Client: What is the target, and where does the binder sit on it?

Consultant: It is a putative pre-16S rRNA nuclease from Actinomycetota. The modelled site includes a loop of acidic and hydrophobic residues, its flanking strands, arginines near the N-terminus and parts of nearby helices.

Client: The target sequence is: MQRGRRLAFDFGDVRIGVAVCDPDGILASPLITLKTSDRNLLHSLQSLLSEYEPIAIYIGKPSNMDGSAGSAVDKAEGFRHLMATITDAPISFIDERMSTVSAARSMRESGVSAKDAKSRIDQAAAVAILEFALAIEKNQR

The starting binder is a nanobody of 115 residues: QLQLVESGGGLVQAGGSMRLSCAASRNSGIFAMGWHRQAPGKQRELVAKIADSRTYYADSVKGRFTISRDNTKNTVYLQMNSLKVEDTAVYYCAADLISSNYDYWGQGTQVTVSS

Structure prediction before any mutation:
């Protein structure tokens, strides 16, 4: 595997969960949760990219998106296009079907309180997306 | 500049235990810390790594070694139990900074396991 950090995003209508890995691609960790409607979202994304300098970006492809933003454009695809304007790193979608069990298990093991659970669930989903993406990279070549 | 200071190495009998320590000169900006080892004539290998609350162990040490971190002292530990002769190596502490894709390394500490 190429050495360098990766970022993964669990994109949703309200919140975006973010995960990061070590440069060896061994440990995926929760990082932060962003608000999707934050007027400063672009600046926050630029700051993350500047700080972590990822060599690849993974976005969870949701199985159930409310398509209210227009028939031709998925909201997750809109997010991918936004990211492409602020980084040259390759951007790939990851099937979210593998993420849900790991997210729930990780939250229970961490002891996260119920009132924080939504933000932590989003970050844990981003970790699961990143873990799956890293497994794909390790199986390539 | 980040500096890593290792301690705790030495001679131990097979089946024994030893704890390595690595103190970082600062806390901020460290993403992950870990231990690598290099036996004579072999390539350096990752033994254990910790990032936040997540841990990794090489297959050869799982169940025998435990990595932990004291965030208040910027220190990472490697508890090594049930030591084997094949665990003999120079053990290096390493750290990954948040804003960098390259490693920082300690000077290494010798661990020798006698039969």
């Amino acid at each position: 595997m190429q050495r360098g950090r990766r970022l993964a995003f669990d994109f949703g209508d309200v919140r975006i969960g973010v995960a990061v890995c070590d440069p060896d691609g061994i440990l995926a960790s929760p990082l932060i949760t962003l608000k999707t409607s934050d007027r400063n979202l672009l600046h926050s994304l630029q700051s993350l990219l500047s700080e972590y300098e990822p060599i690849a970006i993974y976005i969870g492809k949701p199985s159930n998106m409310d398509g209210s933003a227009g028939s031709a454009v998925d909201k997750a695809e809109g997010f991918r296009h936004l990211m492409a304007t602020i980084t040259d790193a390759p951007i790939s979608f990851i099937d979210e079907r593998m993420s849900t069990v790991s997210a729930a298990r990780s939250m229970r093991e961490s002891g996260v309180s119920a009132k924080d659970a939504k933000s932590r669930i989003d970050q844990a989903a981003a970790v699961a997306i990143l873990e799956f993406a890293l497994a794909i990279e390790k199986n390539q070549r | 500049q980040l500096q890593l200071v290792e301690s705790g190495g030495g001679l131990v009998q097979a089946g024994g235990s030893m704890r390595l320590s690595c103190a970082a000169s600062r806390n901020s900006g460290i993403f992950a810390m870990g231990w690598h080892r290099q036996a004579p004539g072999k390539q350096r290998e990752l033994v254990a790594k910790i990032a936040d609350s997540r841990t990794y162990y090489a297959d050869s040490v799982k169940g025998r070694f435990t990595i932990s971190r004291d965030n208040t002292k910027n220190t990472v530990y490697l508890q090594m139990n049930s030591l084997k002769v094949e665990d003999t190596a120079v053990y290096y502490c390493a750290a990954d900074l948040i804003s960098s894709n390259y490693d920082y390394w300690g000077q290494g500490t010798q661990v020798t396991v006698s039969s």

Consultant: Numbering runs sequentially along each chain, with no antibody scheme. None of these binders has been made or assayed, so structures and binding effects alike are computed.

Client: Binder Thr55, in CDR2, grazes target Leu27. How does a design with Thr55 to Trp bind compared with the start?

Consultant: It is predicted to bind more weakly. No reliable pose emerges, so the new contacts are unknown, but the large indole may not fit at this edge.

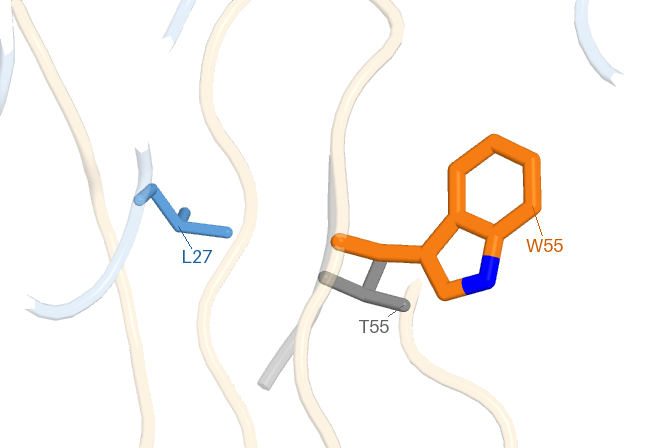
Thr55 to Trp beside target Leu27, with the old side chain gray, the new one orange and target residues blue. Dashes in these pictures mark polar contacts in a single prediction; a bond that most other predictions lack is treated as absent in the text.

Client: How would you describe the impact of Thr55 to Leu, at that same light contact?

Consultant: Negative, by the prediction, and again the placement is uncertain. Leucine and tryptophan both add bulk and remove a hydroxyl, so a small polar residue may suit this spot.

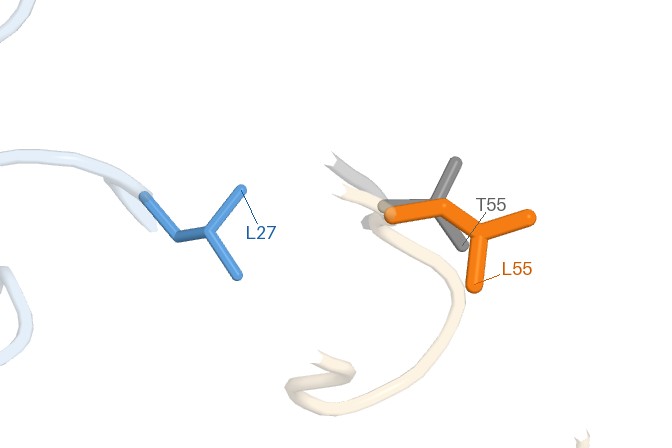
Thr55 to Leu beside target Leu27.

Client: In CDR3, binder Ile98 rests against target Glu51 and Tyr52, and its backbone hydrogen-bonds to Arg5. With Ile98 to Leu alone, would binding stay the same?

Consultant: No, it is expected to decrease. There is no dependable pose, but since these residues are isomers, I suspect the branching matters.

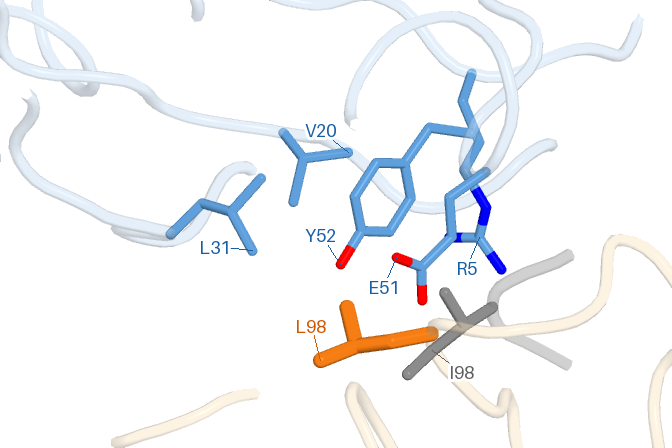
Ile98 to Leu near target Arg5, Glu51 and Tyr52.

Client: Binder Lys49 forms salt bridges with target Asp22 and Asp24 and lies against Leu27, which Thr55 brushes. How would binding shift with Lys49 to Leu plus Thr55 to Tyr?

Consultant: Predicted binding weakens, and the complex is left poorly defined. Losing a positive charge beside the acidic loop could hurt, as could bulk at position 55; this design cannot separate them.

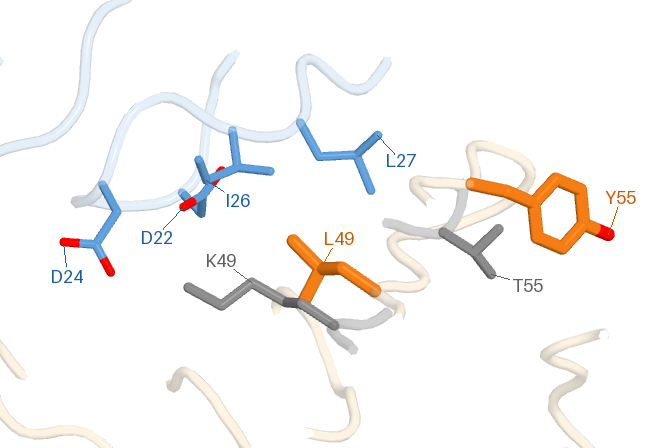
Lys49 to Leu and Thr55 to Tyr with target Asp22, Asp24, Ile26 and Leu27.

Client: Binder Leu97 hydrogen-bonds to target Arg5 through its backbone. What does Leu97 to Ala do to affinity?

Consultant: Computed affinity decreases, so the start remains the current lead. No trustworthy pose results. Alanine has the same backbone groups, so perhaps a larger side chain helps hold the loop in shape.

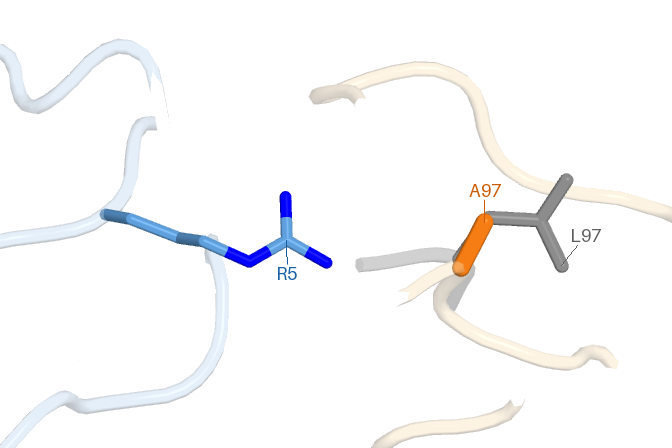
Leu97 to Ala beside target Arg5.

Client: Binder Tyr102 only brushes target Arg3. Would Tyr102 to Arg tighten or loosen the grip?

Consultant: Tighten it greatly, the prediction says, and this becomes the current lead. Arg102 also just brushes Arg3, so its own contact doesn't explain the gain. Elsewhere, binder Asp96 moves its salt bridge from target Arg3 to Arg5 and no longer crowds the like charge of target Asp22. Binder Phe31 gains contact with target Ser29, while binder Lys49 loses its bridge to Asp24. A better arrangement of charges may be the benefit.

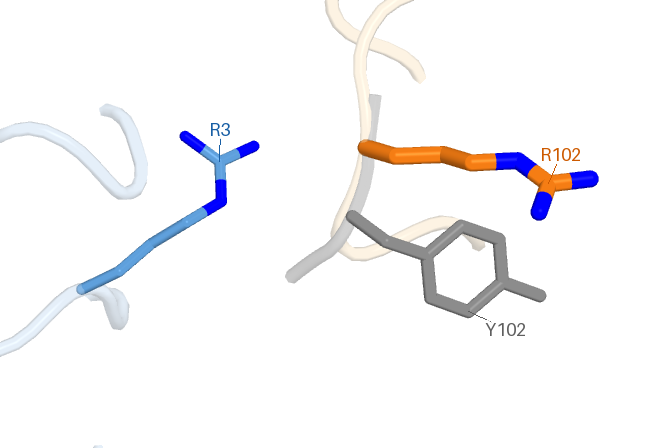
Tyr102 to Arg beside target Arg3.

Client: With binder Asp96 now paired with target Arg5, how does an Asp96 to Glu design compare with the current lead?

Consultant: It is predicted to bind far more weakly, with no reliable pose. The charge is unchanged, which suggests that the extra length is poorly tolerated.

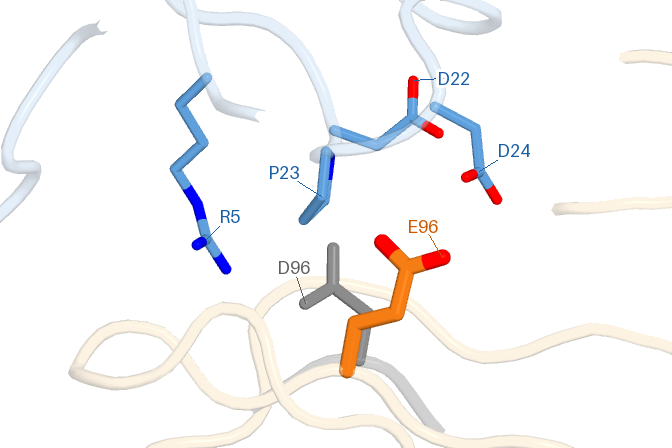
Asp96 to Glu among target Arg5, Asp22, Pro23 and Asp24.

Client: What is the impact of replacing that same salt-bridging residue through Asp96 to Trp?

Consultant: Strongly negative, by the prediction. Its contacts cannot be read with confidence, but tryptophan offers Arg5 no countercharge and probably crowds the site.

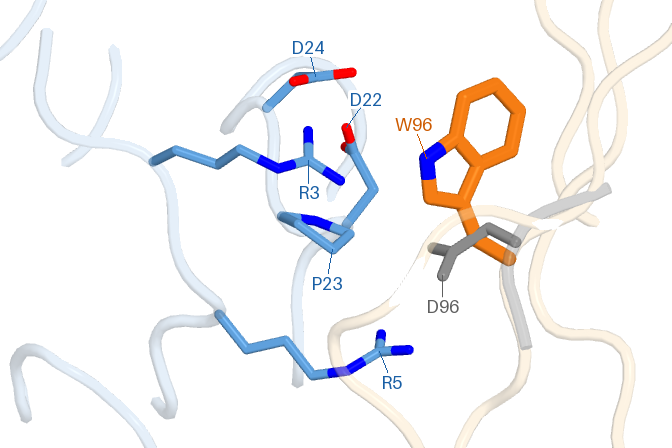
Asp96 to Trp among target Arg3, Arg5, Asp22, Pro23 and Asp24.

Client: If Asp96 to Ile were the only difference, again opposite Arg5, would binding remain the same?

Consultant: No, modelled binding falls sharply, and the pose is again uncertain. Taken together, these swaps suggest a need for both negative charge and short reach.

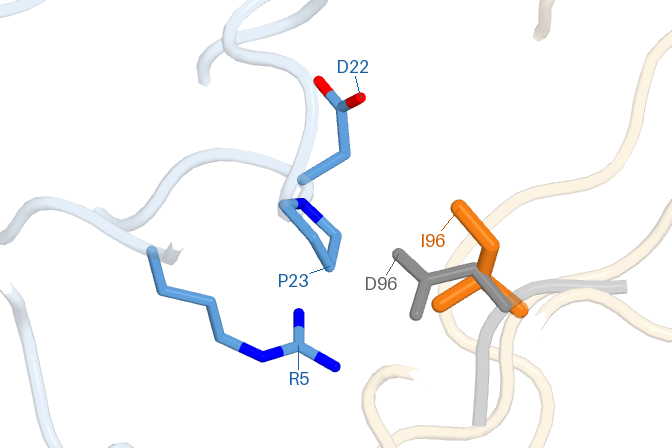
Asp96 to Ile near target Arg5, Asp22 and Pro23.

Client: Binder Ser53, in CDR2, has no lasting contact with the target. How would binding shift with Ser53 to Gly?

Consultant: It is expected to weaken. Glycine makes no lasting contact either, so contacts don't explain it. Added flexibility in the loop is one possibility.

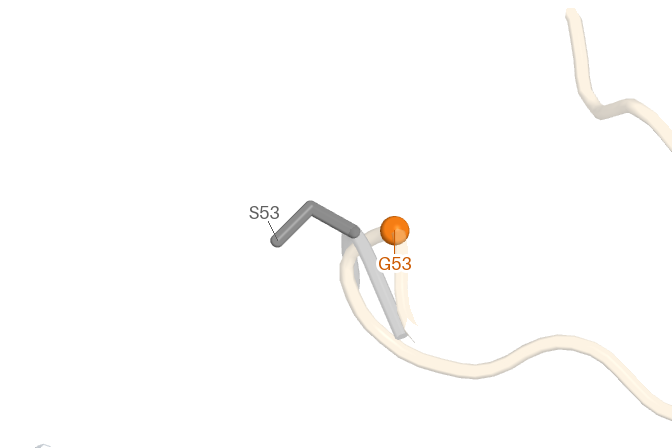
Ser53 to Gly, with no target residue near enough to draw.

Client: Binder Ala32, in CDR1, has no steady target contact, and Leu97 has its backbone bond to target Arg5. Evaluate Ala32 to Ser together with Leu97 to Ile.

Consultant: Predicted affinity increases, and both swaps enter the current lead. Ser32 lightly touches target Asp22, and Ile97 keeps the backbone bond. A hydroxyl may suit the acidic neighbor, or isoleucine's branch near the backbone may steady CDR3, but neither swap can be credited alone.

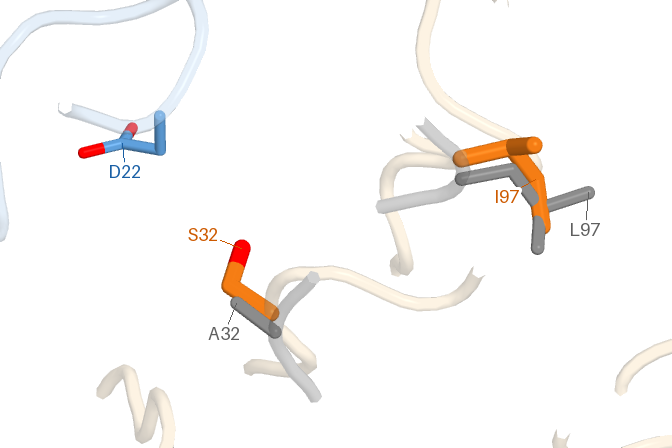
Ala32 to Ser and Leu97 to Ile with target Asp22.

Client: In this lead, binder Asp96 bridges to target Arg5 and sits against Pro23. Would Asp96 to Glu tighten or loosen the grip here?

Consultant: Loosen it greatly, in the model, with no convincing pose. The apparent need for a short side chain survives the neighboring change.

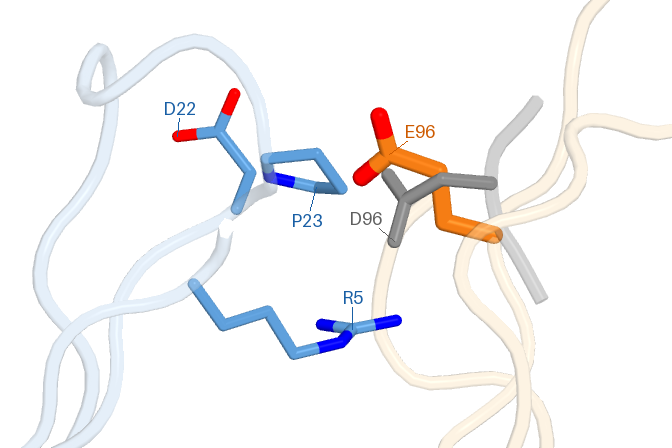
Asp96 to Glu near target Arg5, Asp22 and Pro23.

Client: Binder Ser53 still lacks a steady partner on the target. How does a Ser53 to Asp design bind?

Consultant: About as well as the current lead, by prediction, so serine stays. Aspartate finds no steady partner either. That fits the idea that glycine's drawback is backbone flexibility.

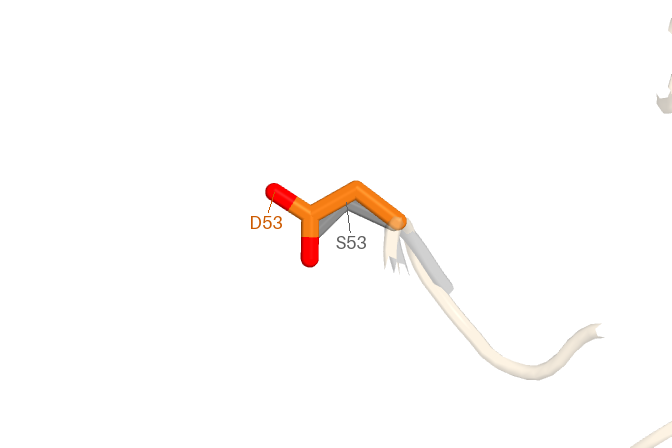
Ser53 to Asp, with no target residue near enough to draw.

Client: Binder Tyr56 leans on target Ile26 and Leu27, and binder Ile98 on target Glu51 and Tyr52. What is the impact of Tyr56 to His with Ile98 to Val?

Consultant: Negligible in the prediction, and neither is carried forward. Both new residues keep the same packing partners. Histidine retains a flat ring, and valine, unlike leucine, branches where isoleucine does, which may be enough.

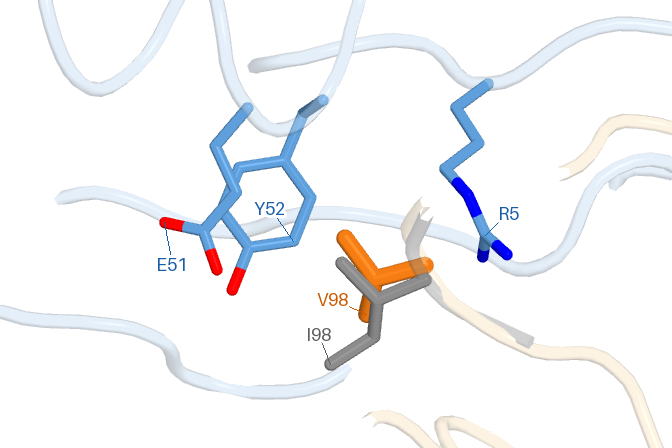
Ile98 to Val near target Arg5, Glu51 and Tyr52.

Client: Binder Asp103 forms a salt bridge with target Arg3 while lying near the negative Asp24, and binder Ile97 has its backbone bond to Arg5. With Asp103 to Ser and Ile97 to Leu, would binding hold steady?

Consultant: No, it is predicted to drop steeply. Leu97 keeps the backbone bond, but Ser103 offers Arg3 only a hydrogen bond. Binder Asp96 loses its bridge to Arg5 and comes near target Asp22, and binder Lys49 trades packing against Ile26 for Asp22. I suspect the lost charge, though this pair alone cannot establish that.

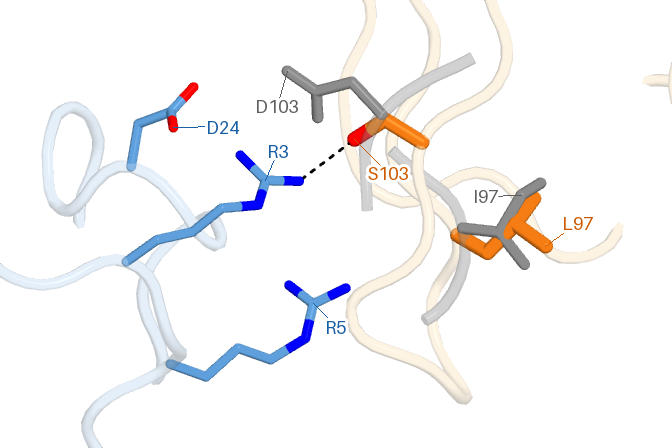
Asp103 to Ser and Ile97 to Leu with target Arg3, Arg5 and Asp24.

Client: Binder Ser99, in CDR3, makes no consistent target contact. How would binding shift with Ser99 to Gly?

Consultant: It is expected to strengthen, and this design becomes the current lead. Gly99 just grazes target Glu51, too little to explain the gain. Glycine may allow a turn that serine strains.

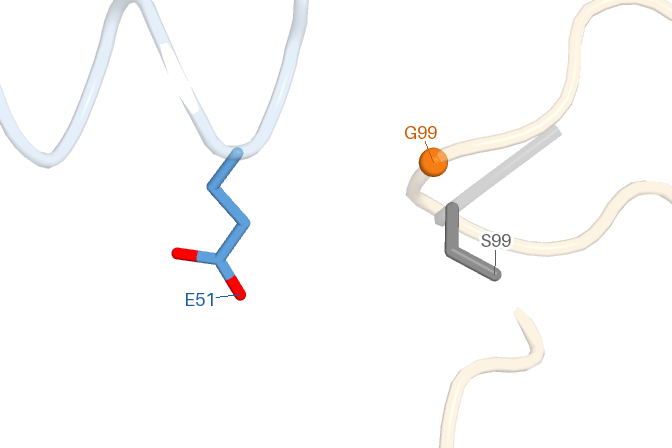
Ser99 to Gly beside target Glu51.

Client: Binder Arg54 bridges to target Glu131, lies against Val127 and hydrogen-bonds to the Ala28 backbone. Binder Asn101 bonds through its own backbone to target Arg3. Evaluate Arg54 to Gly with Asn101 to His.

Consultant: Computed affinity decreases. Gly54 merely brushes target Leu27, and His101 hydrogen-bonds to target Glu53 instead of Arg3. Binder Ser53 picks up hydrogen bonds to the Ala28 backbone and to Ser29, which it also rests against. These probably fail to replace what arginine supplies, although either swap could be responsible.

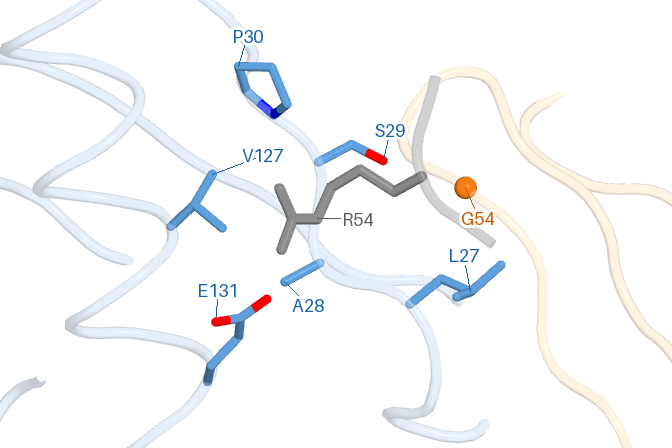
Arg54 to Gly near target Leu27, Ala28, Ser29, Val127 and Glu131.

Client: Binder Asp103 still pairs with target Arg3, close to Asp24. Would Asp103 to Ser by itself tighten or loosen the grip?

Consultant: Loosen it greatly, according to the prediction. Ser103 hydrogen-bonds to Arg3, and binder Asp96 again loses its Arg5 bridge and nears target Asp22. New contacts with Arg5 from binder Phe31 and the Ser100 backbone don't compensate. This swap alone suffices for a large loss, probably because Asp103 supports both salt bridges.

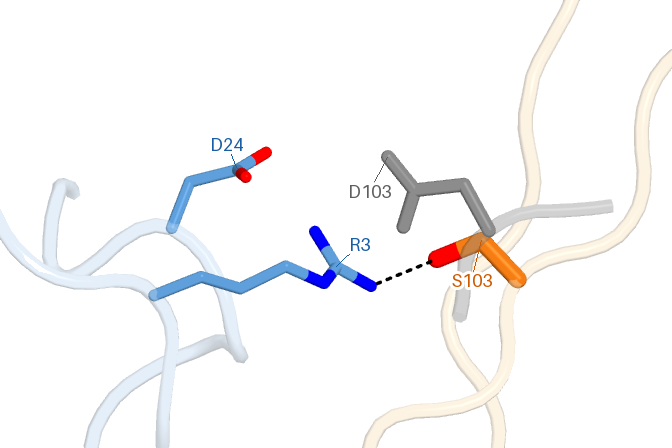
Asp103 to Ser with target Arg3 and Asp24.

Client: Which design comes out best overall?

Consultant: The one carrying Ala32 to Ser, Leu97 to Ile, Ser99 to Gly and Tyr102 to Arg. It is predicted to bind far better than the start, with moderate confidence in the modelled interface.

Its sequence is: QLQLVESGGGLVQAGGSMRLSCAASRNSGIFSMGWHRQAPGKQRELVAKIADSRTYYADSVKGRFTISRDNTKNTVYLQMNSLKVEDTAVYYCAADIIGSNRDYWGQGTQVTVSS

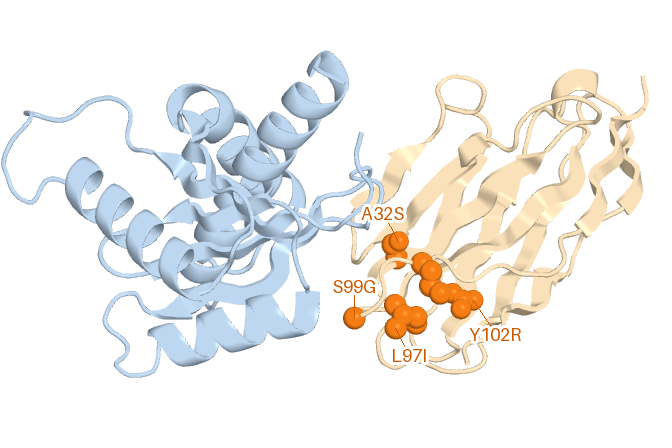
The whole final complex, with the target pale blue, the binder pale orange and side chains that differ from the start as orange spheres.

Client: So what does this target want from a binder?

Consultant: The predictions favor short acidic side chains in CDR3 facing the target's arginines: Asp96 with Arg5, and Asp103 with Arg3. Backbone bonds from binder Ile97 and Asn101 reach the same arginines. In CDR2, positive Lys49 and Arg54 meet target Asp22 and Glu131, though both are changed only in paired swaps.

Packing surrounds these charges. Binder Leu46, Lys49, Ala51 and Tyr56 cover the target's Ile26 and Leu27 patch, and binder Phe31 lies on target Val20, Cys21, Asp22 and Ser29. Binder position 98 seems to prefer a side chain branched near the backbone against target Glu51 and Tyr52. At the margins, the predictions favor the binder's Arg102, Gly99, and Ser32 together with Ile97, even though their side chains contact the target little.

They argue against lengthening binder Asp96, removing the charge at 96 or 103, adding bulk at 55, shrinking 97 to alanine or putting leucine at 98. Glycine depends on its place in the loops: the predictions favor it at 99 and disfavor it at 53.